How does a small helical protein hold on to a surface that is both greasy and acidic? The site in question, on a Knr4/Smi1-like domain-containing protein from Symmachiella, sets tryptophans and tyrosines among aspartates, largely on loops. A binder has to cover the rings without burying charges unpartnered. Everything I say about structure and binding comes from computational prediction, with nothing measured.

Here is the target: MTWQEKLETTRRFCEQDDSLENYFGTAEGAPEEFMAALRDRFPFVDDDYLSFLRVSDGASFDICTLFGSGCSRYRGVIVELESLADDLEDIPEWEDIATENQLIPIGKTAWGDGLLMMPDQRIVVIDYIHQIPGEGRTLAQSFSTLMEEVFMGPQFPTIVAPDAWTPDSEDAWTHYLHQQGWWPEGNDK

And here is the starting minibinder, which faced it with helices 1 and 3: SAFRQKLLRAMKRDLATAKENDFPQDLIDELESVLENHDELSSEEVFKYAMKFARIVMNWELSQ

Mutations always refer to the binder, and each round was built on the best design so far.

We began with R55K/L62M, whose predicted affinity trailed that of the starting design. On helix 3, Arg55 had lain against the target's Tyr23 and formed salt bridges with its Asp62 and Asp171. Lysine kept Tyr23 and Asp62 but lost Asp171, perhaps because its amine cannot span carboxylates as a broad guanidinium can. Met62 kept leucine's contact with target Tyr74 and added Arg73.

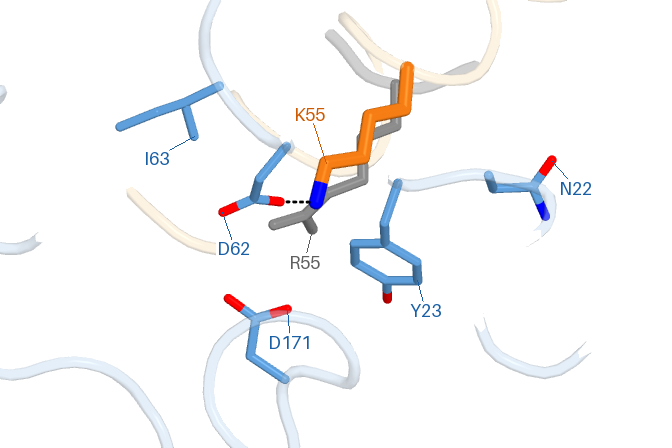
R55K near target Tyr23, Asp62 and Asp171, with the old side chain gray, the new one orange and target residues blue. Throughout, dashed lines are the polar contacts of just the one model drawn; the discussion ignores those that don't recur across predictions.

Computationally, the binder carrying E44D/F47Y bound comparably to the starting design. On helix 3, Glu44 had only grazed the target, whereas Asp44 hydrogen-bonded to its Trp165. Tyr47 kept phenylalanine's contacts with target Trp165 and Pro167 but lost Val160. Gain and loss may have cancelled, and neither mutation was kept.

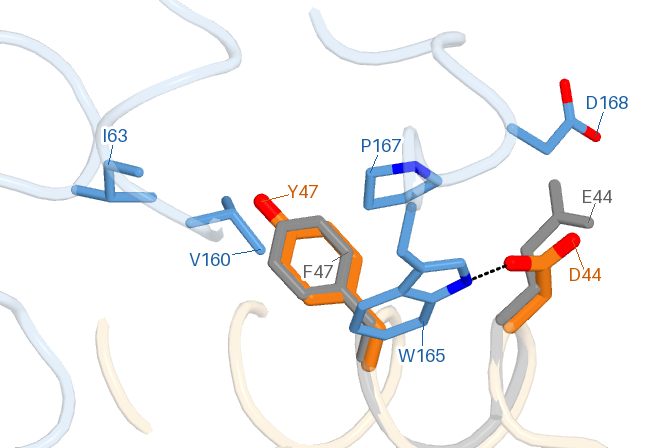
E44D/F47Y near target Val160, Trp165, Pro167 and Asp168.

With R55T/L62V, the binder was expected to hold the target far less strongly. No reliable complex emerged, so we can reason only from the old contacts. Threonine is too short and neutral to replace Arg55's salt bridges, and valine has less reach toward target Tyr74. Both also suit helices poorly.

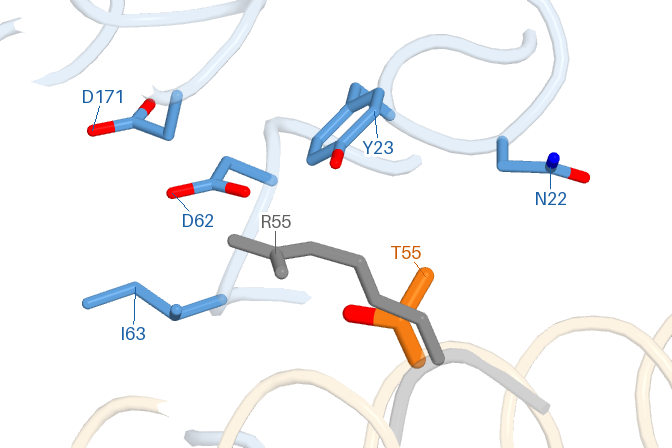
R55T near target Tyr23, Asp62 and Asp171.

The predicted affinity conferred by R9K/R55N fell far below the starting design's, again without a trustworthy pose. Arg9, on helix 1, had only brushed the target's Asp127 and His130, and lysine preserved its charge. My suspicion falls on Asn55, which offered the target's aspartates no countercharge.

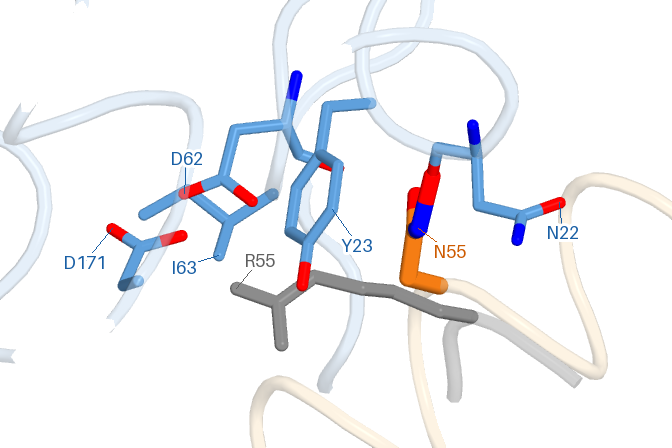
R55N near target Tyr23, Asp62 and Asp171.

In the next round, K6E/E44K bound far worse computationally, and the model could not place it convincingly. Lys6, on helix 1, had rested on the target's Trp111 while pairing with its Asp113 and Asp127. Glutamate there would turn attraction into repulsion, a likelier culprit than the charge reversal at peripheral position 44.

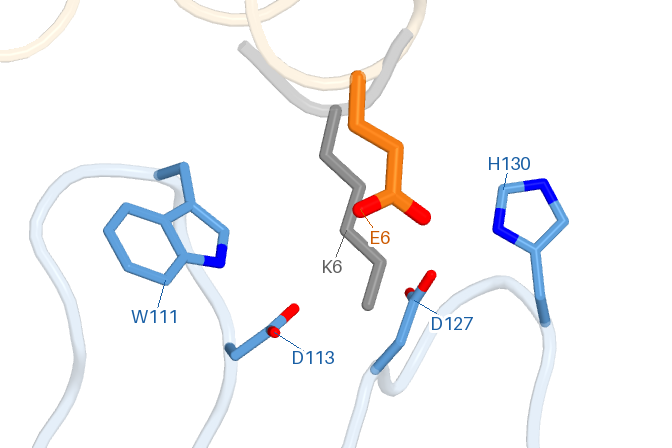
K6E near target Trp111, Asp113 and Asp127.

Given A10G/L62F, the binder was predicted to hold much more weakly, with no dependable pose. Ala10 had touched the target's Trp111; glycine removes that methyl group and tends to loosen a helix. Phenylalanine might also have crowded target Tyr74, but we cannot separate these effects.

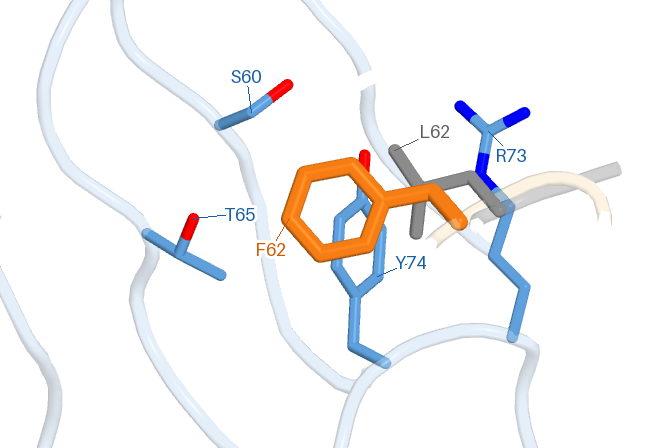
L62F near target Thr65, Arg73 and Tyr74.

The modelled affinity of F3M/R55N also trailed the starting design's by a wide margin, leaving no credible complex. Phe3, on helix 1, had nestled among the target's Trp111, Val160 and Trp165, and methionine lacks its flat aromatic face. But Asn55 was present again, so this says little about methionine itself.

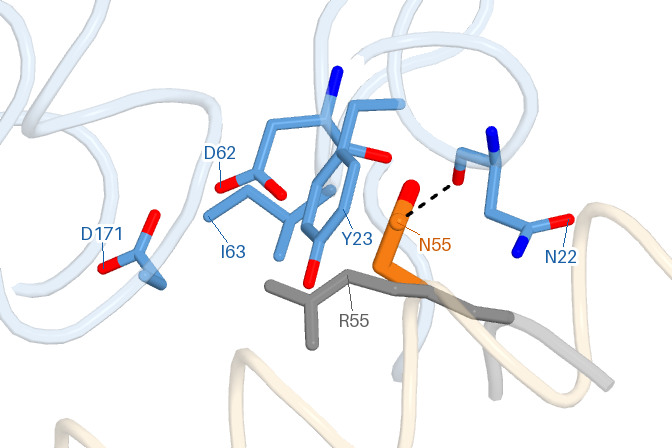
R55N beside target Asn22, Tyr23, Asp62 and Asp171.

Computationally, F47I/R55A compared very unfavorably with the starting design, and its position on the target was unresolved. Isoleucine removed the ring that had met target Trp165 and Pro167, while alanine stripped position 55 of both reach and charge. Either could have been costly.

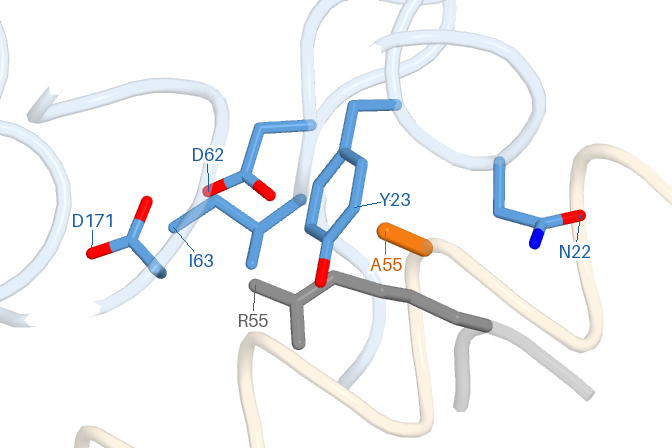
R55A near target Tyr23, Asp62 and Asp171.

With E44L/M51V, binding was expected to weaken. Met51, on helix 3, had stretched across the target's Ile63 and Trp111, but the shorter valine reached only Ile63. Leu44 found no lasting partner. The binder's Ala54 picked up target Ala110, apparently too little to compensate.

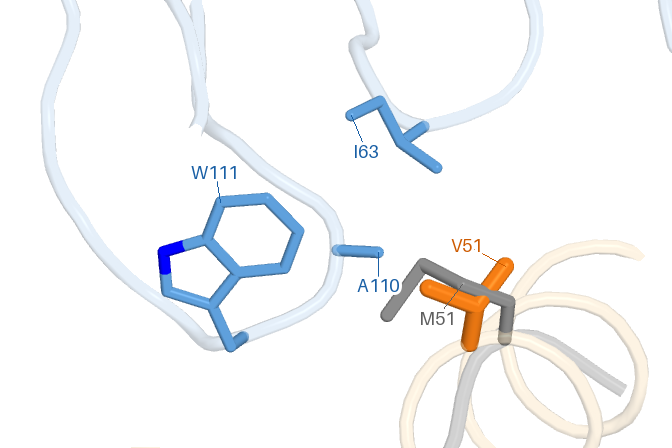
M51V near target Ile63, Ala110 and Trp111.

The predicted affinity conferred by R9L/E44L likewise trailed the starting design's. The original residues had only skirted the target, and neither leucine made a lasting contact. Such small changes in contact do not really explain the decline, though exposed leucines may be poor substitutes for charged surface residues.

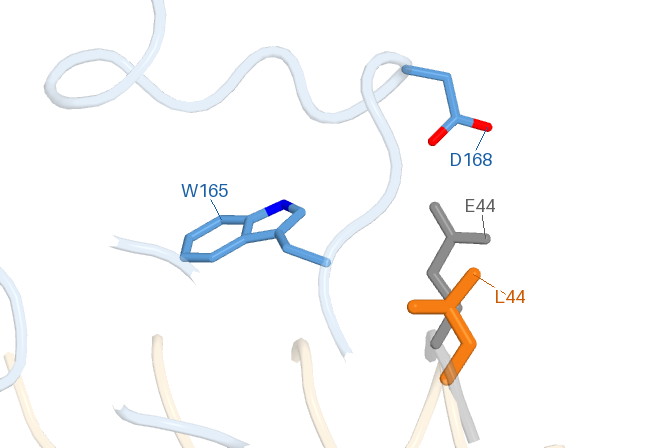
E44L near target Trp165 and Asp168.

The binder carrying R55M/N59G bound far worse in the calculations and settled into no reliable pose. Methionine has much of arginine's length but no charge, which suggests that length alone was insufficient. Glycine, however, also removed the side chain that had touched target Asn22, and may have softened helix 3.

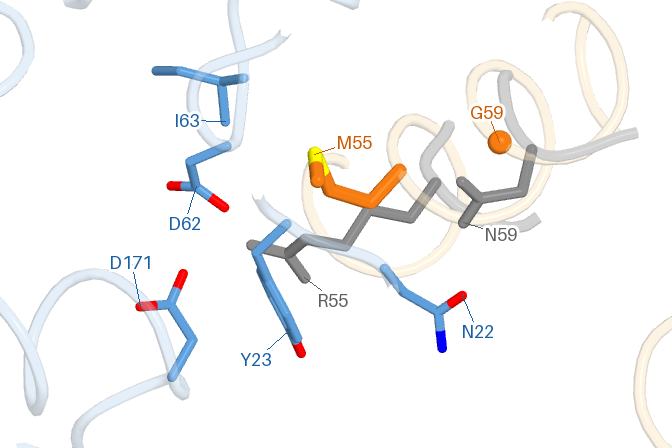
R55M/N59G near target Asn22, Tyr23, Asp62 and Asp171.

Mutated by F3Q/R55P, the binder was predicted to hold far less strongly, again with no believable complex. Glutamine put a polar amide where Phe3 had met the target's tryptophans. Proline removed Arg55's charge and would probably distort helix 3.

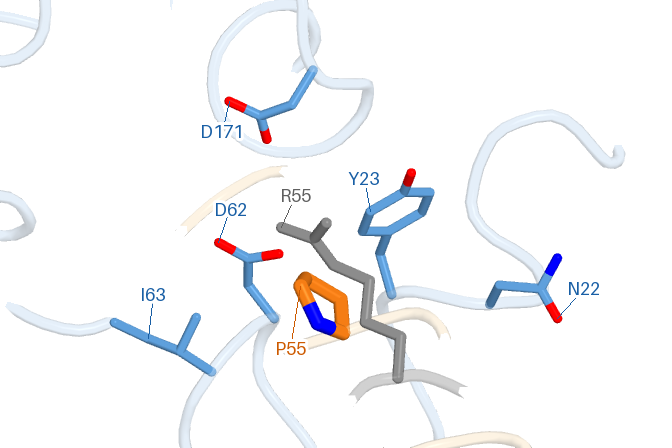
R55P near target Tyr23, Asp62 and Asp171.

The modelled affinity of F3L/A10L fell short of the starting design's. Leu3 touched target Ala164 in place of Trp111, Val160 and Trp165. Leu10 still met Trp111, but the binder's Lys6 no longer lay against target Asp127. Losing the ring or adding bulk at position 10 may have shifted helix 1. At this point, we still had the starting design as our best.

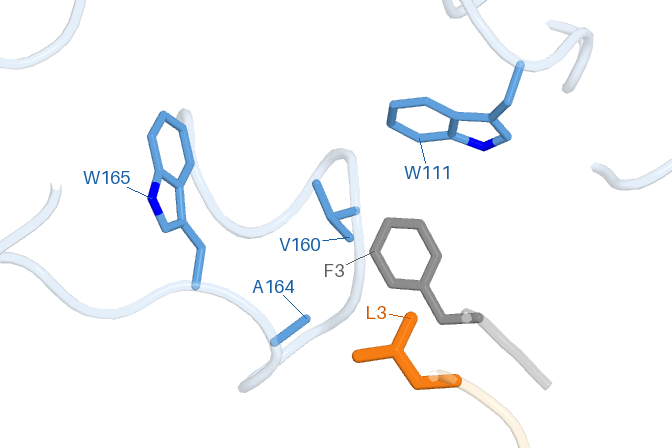
F3L near target Trp111, Val160, Ala164 and Trp165.

Computationally, A18M/L62H bound favorably compared with that design, and it became the best design so far. His62 kept the contact with target Tyr74 and added Thr65, a plausible neighbor for a polar ring. Position 18, on helix 1, had no lasting target contact before or after. Elsewhere, the binder's Phe3 traded target Val160 for Pro162, its Met51 picked up Val160, and its Ser43 met Trp165. The gain may reflect this resettling, and neither mutation can claim it alone.

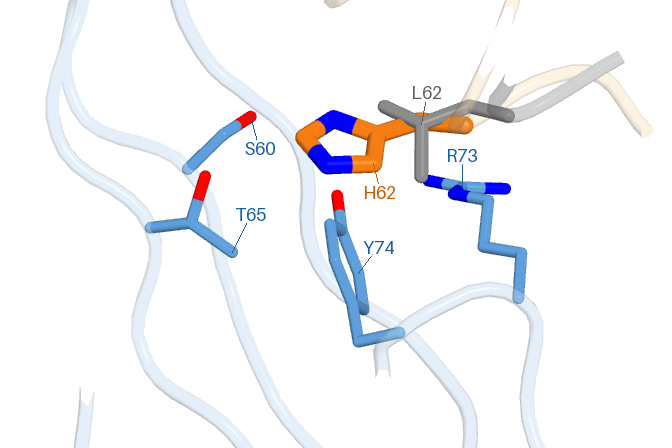
L62H near target Thr65, Arg73 and Tyr74.

With S43D/M58K added, the binder was expected to hold more strongly still, and both were carried forward. On helix 3, Met58 had touched the target's Ile63, Cys64 and Ala110. Lys58 instead lay against its Ser60 and Asp62 and hydrogen-bonded to the backbone of Asn22 and Asp62. An amine suits exposed loop carbonyls, which methionine cannot satisfy. Asp43 kept serine's contact with target Trp165. Meanwhile, the binder's Arg13 gained a hydrogen bond to the backbone of target Ala110, and its Lys6 lost some contact with Asp113. Lys58 is the more tempting explanation, but it was never tested alone.

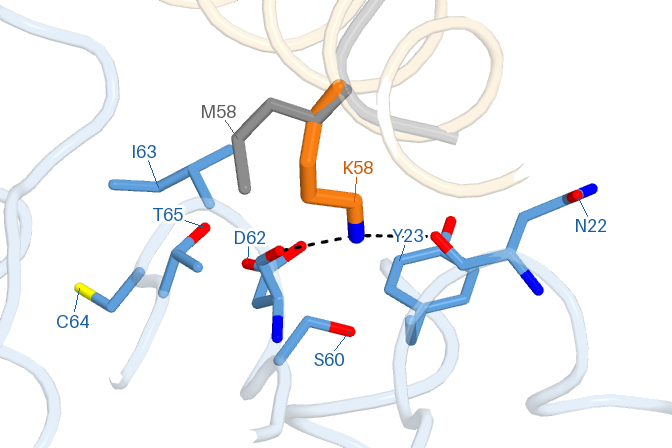
M58K near target Asn22, Ser60, Asp62 and Ile63.

The predicted affinity conferred by D14F/H62L exceeded that of the best design so far, and both mutations were kept. Asp14, on helix 1, had had no lasting partner, whereas Phe14 settled against the target's Ala110 and Trp111. Restoring Leu62 preserved the contact with target Tyr74 but gave up Thr65, to which histidine had by then formed a hydrogen bond. The binder's Ala54 gained target Ile63, while its Glu61 lost a salt bridge to target Lys108. I would infer that the added nonpolar packing outweighed those polar losses.

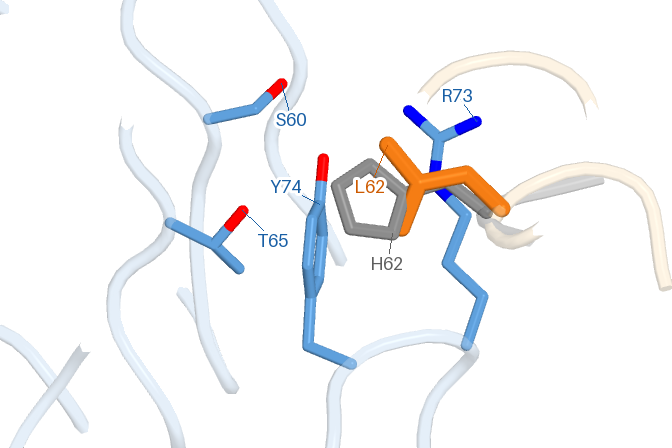
H62L near target Thr65, Arg73 and Tyr74.

That gave us the best design overall, carrying D14F/A18M/S43D/M58K, with a confidently modelled interface and predicted binding far better than at the start: SAFRQKLLRAMKRFLATMKENDFPQDLIDELESVLENHDELSDEEVFKYAMKFARIVKNWELSQ

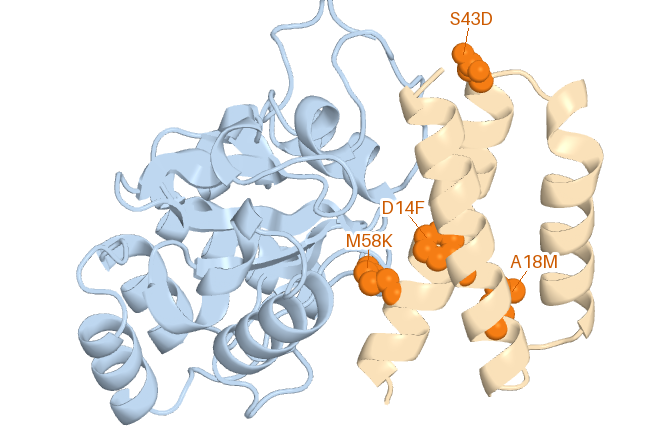
The final complex, with the target pale blue, the binder pale orange and side chains that differ from the start as orange spheres.

So what does this target want? Bearing in mind that mutations always came in pairs, the predictions favor a nonpolar cover for its Trp111 and Trp165. In the binder, that meant aromatic rings at 3, 14 and 47, where tyrosine also seemed tolerable, and a long methionine at 51, supported by Leu7 and the small alanines at 10, 50 and 54.

Around that cover, they favor positive side chains: the binder's Lys6 for target Asp113 and Asp127, its Arg55 for Asp62 and Asp171, and its Arg13 and Lys58 for loop backbone. Every design that replaced Arg55 was predicted to bind worse, least severely with lysine. At binder position 62, leucine and histidine both served against target Tyr74.

The predictions argue against losing the charge at 55, putting an acid at 6, shrinking 3 or 51, placing glycine or proline within the contact helices, and adding leucines at the rim where they have nothing to touch.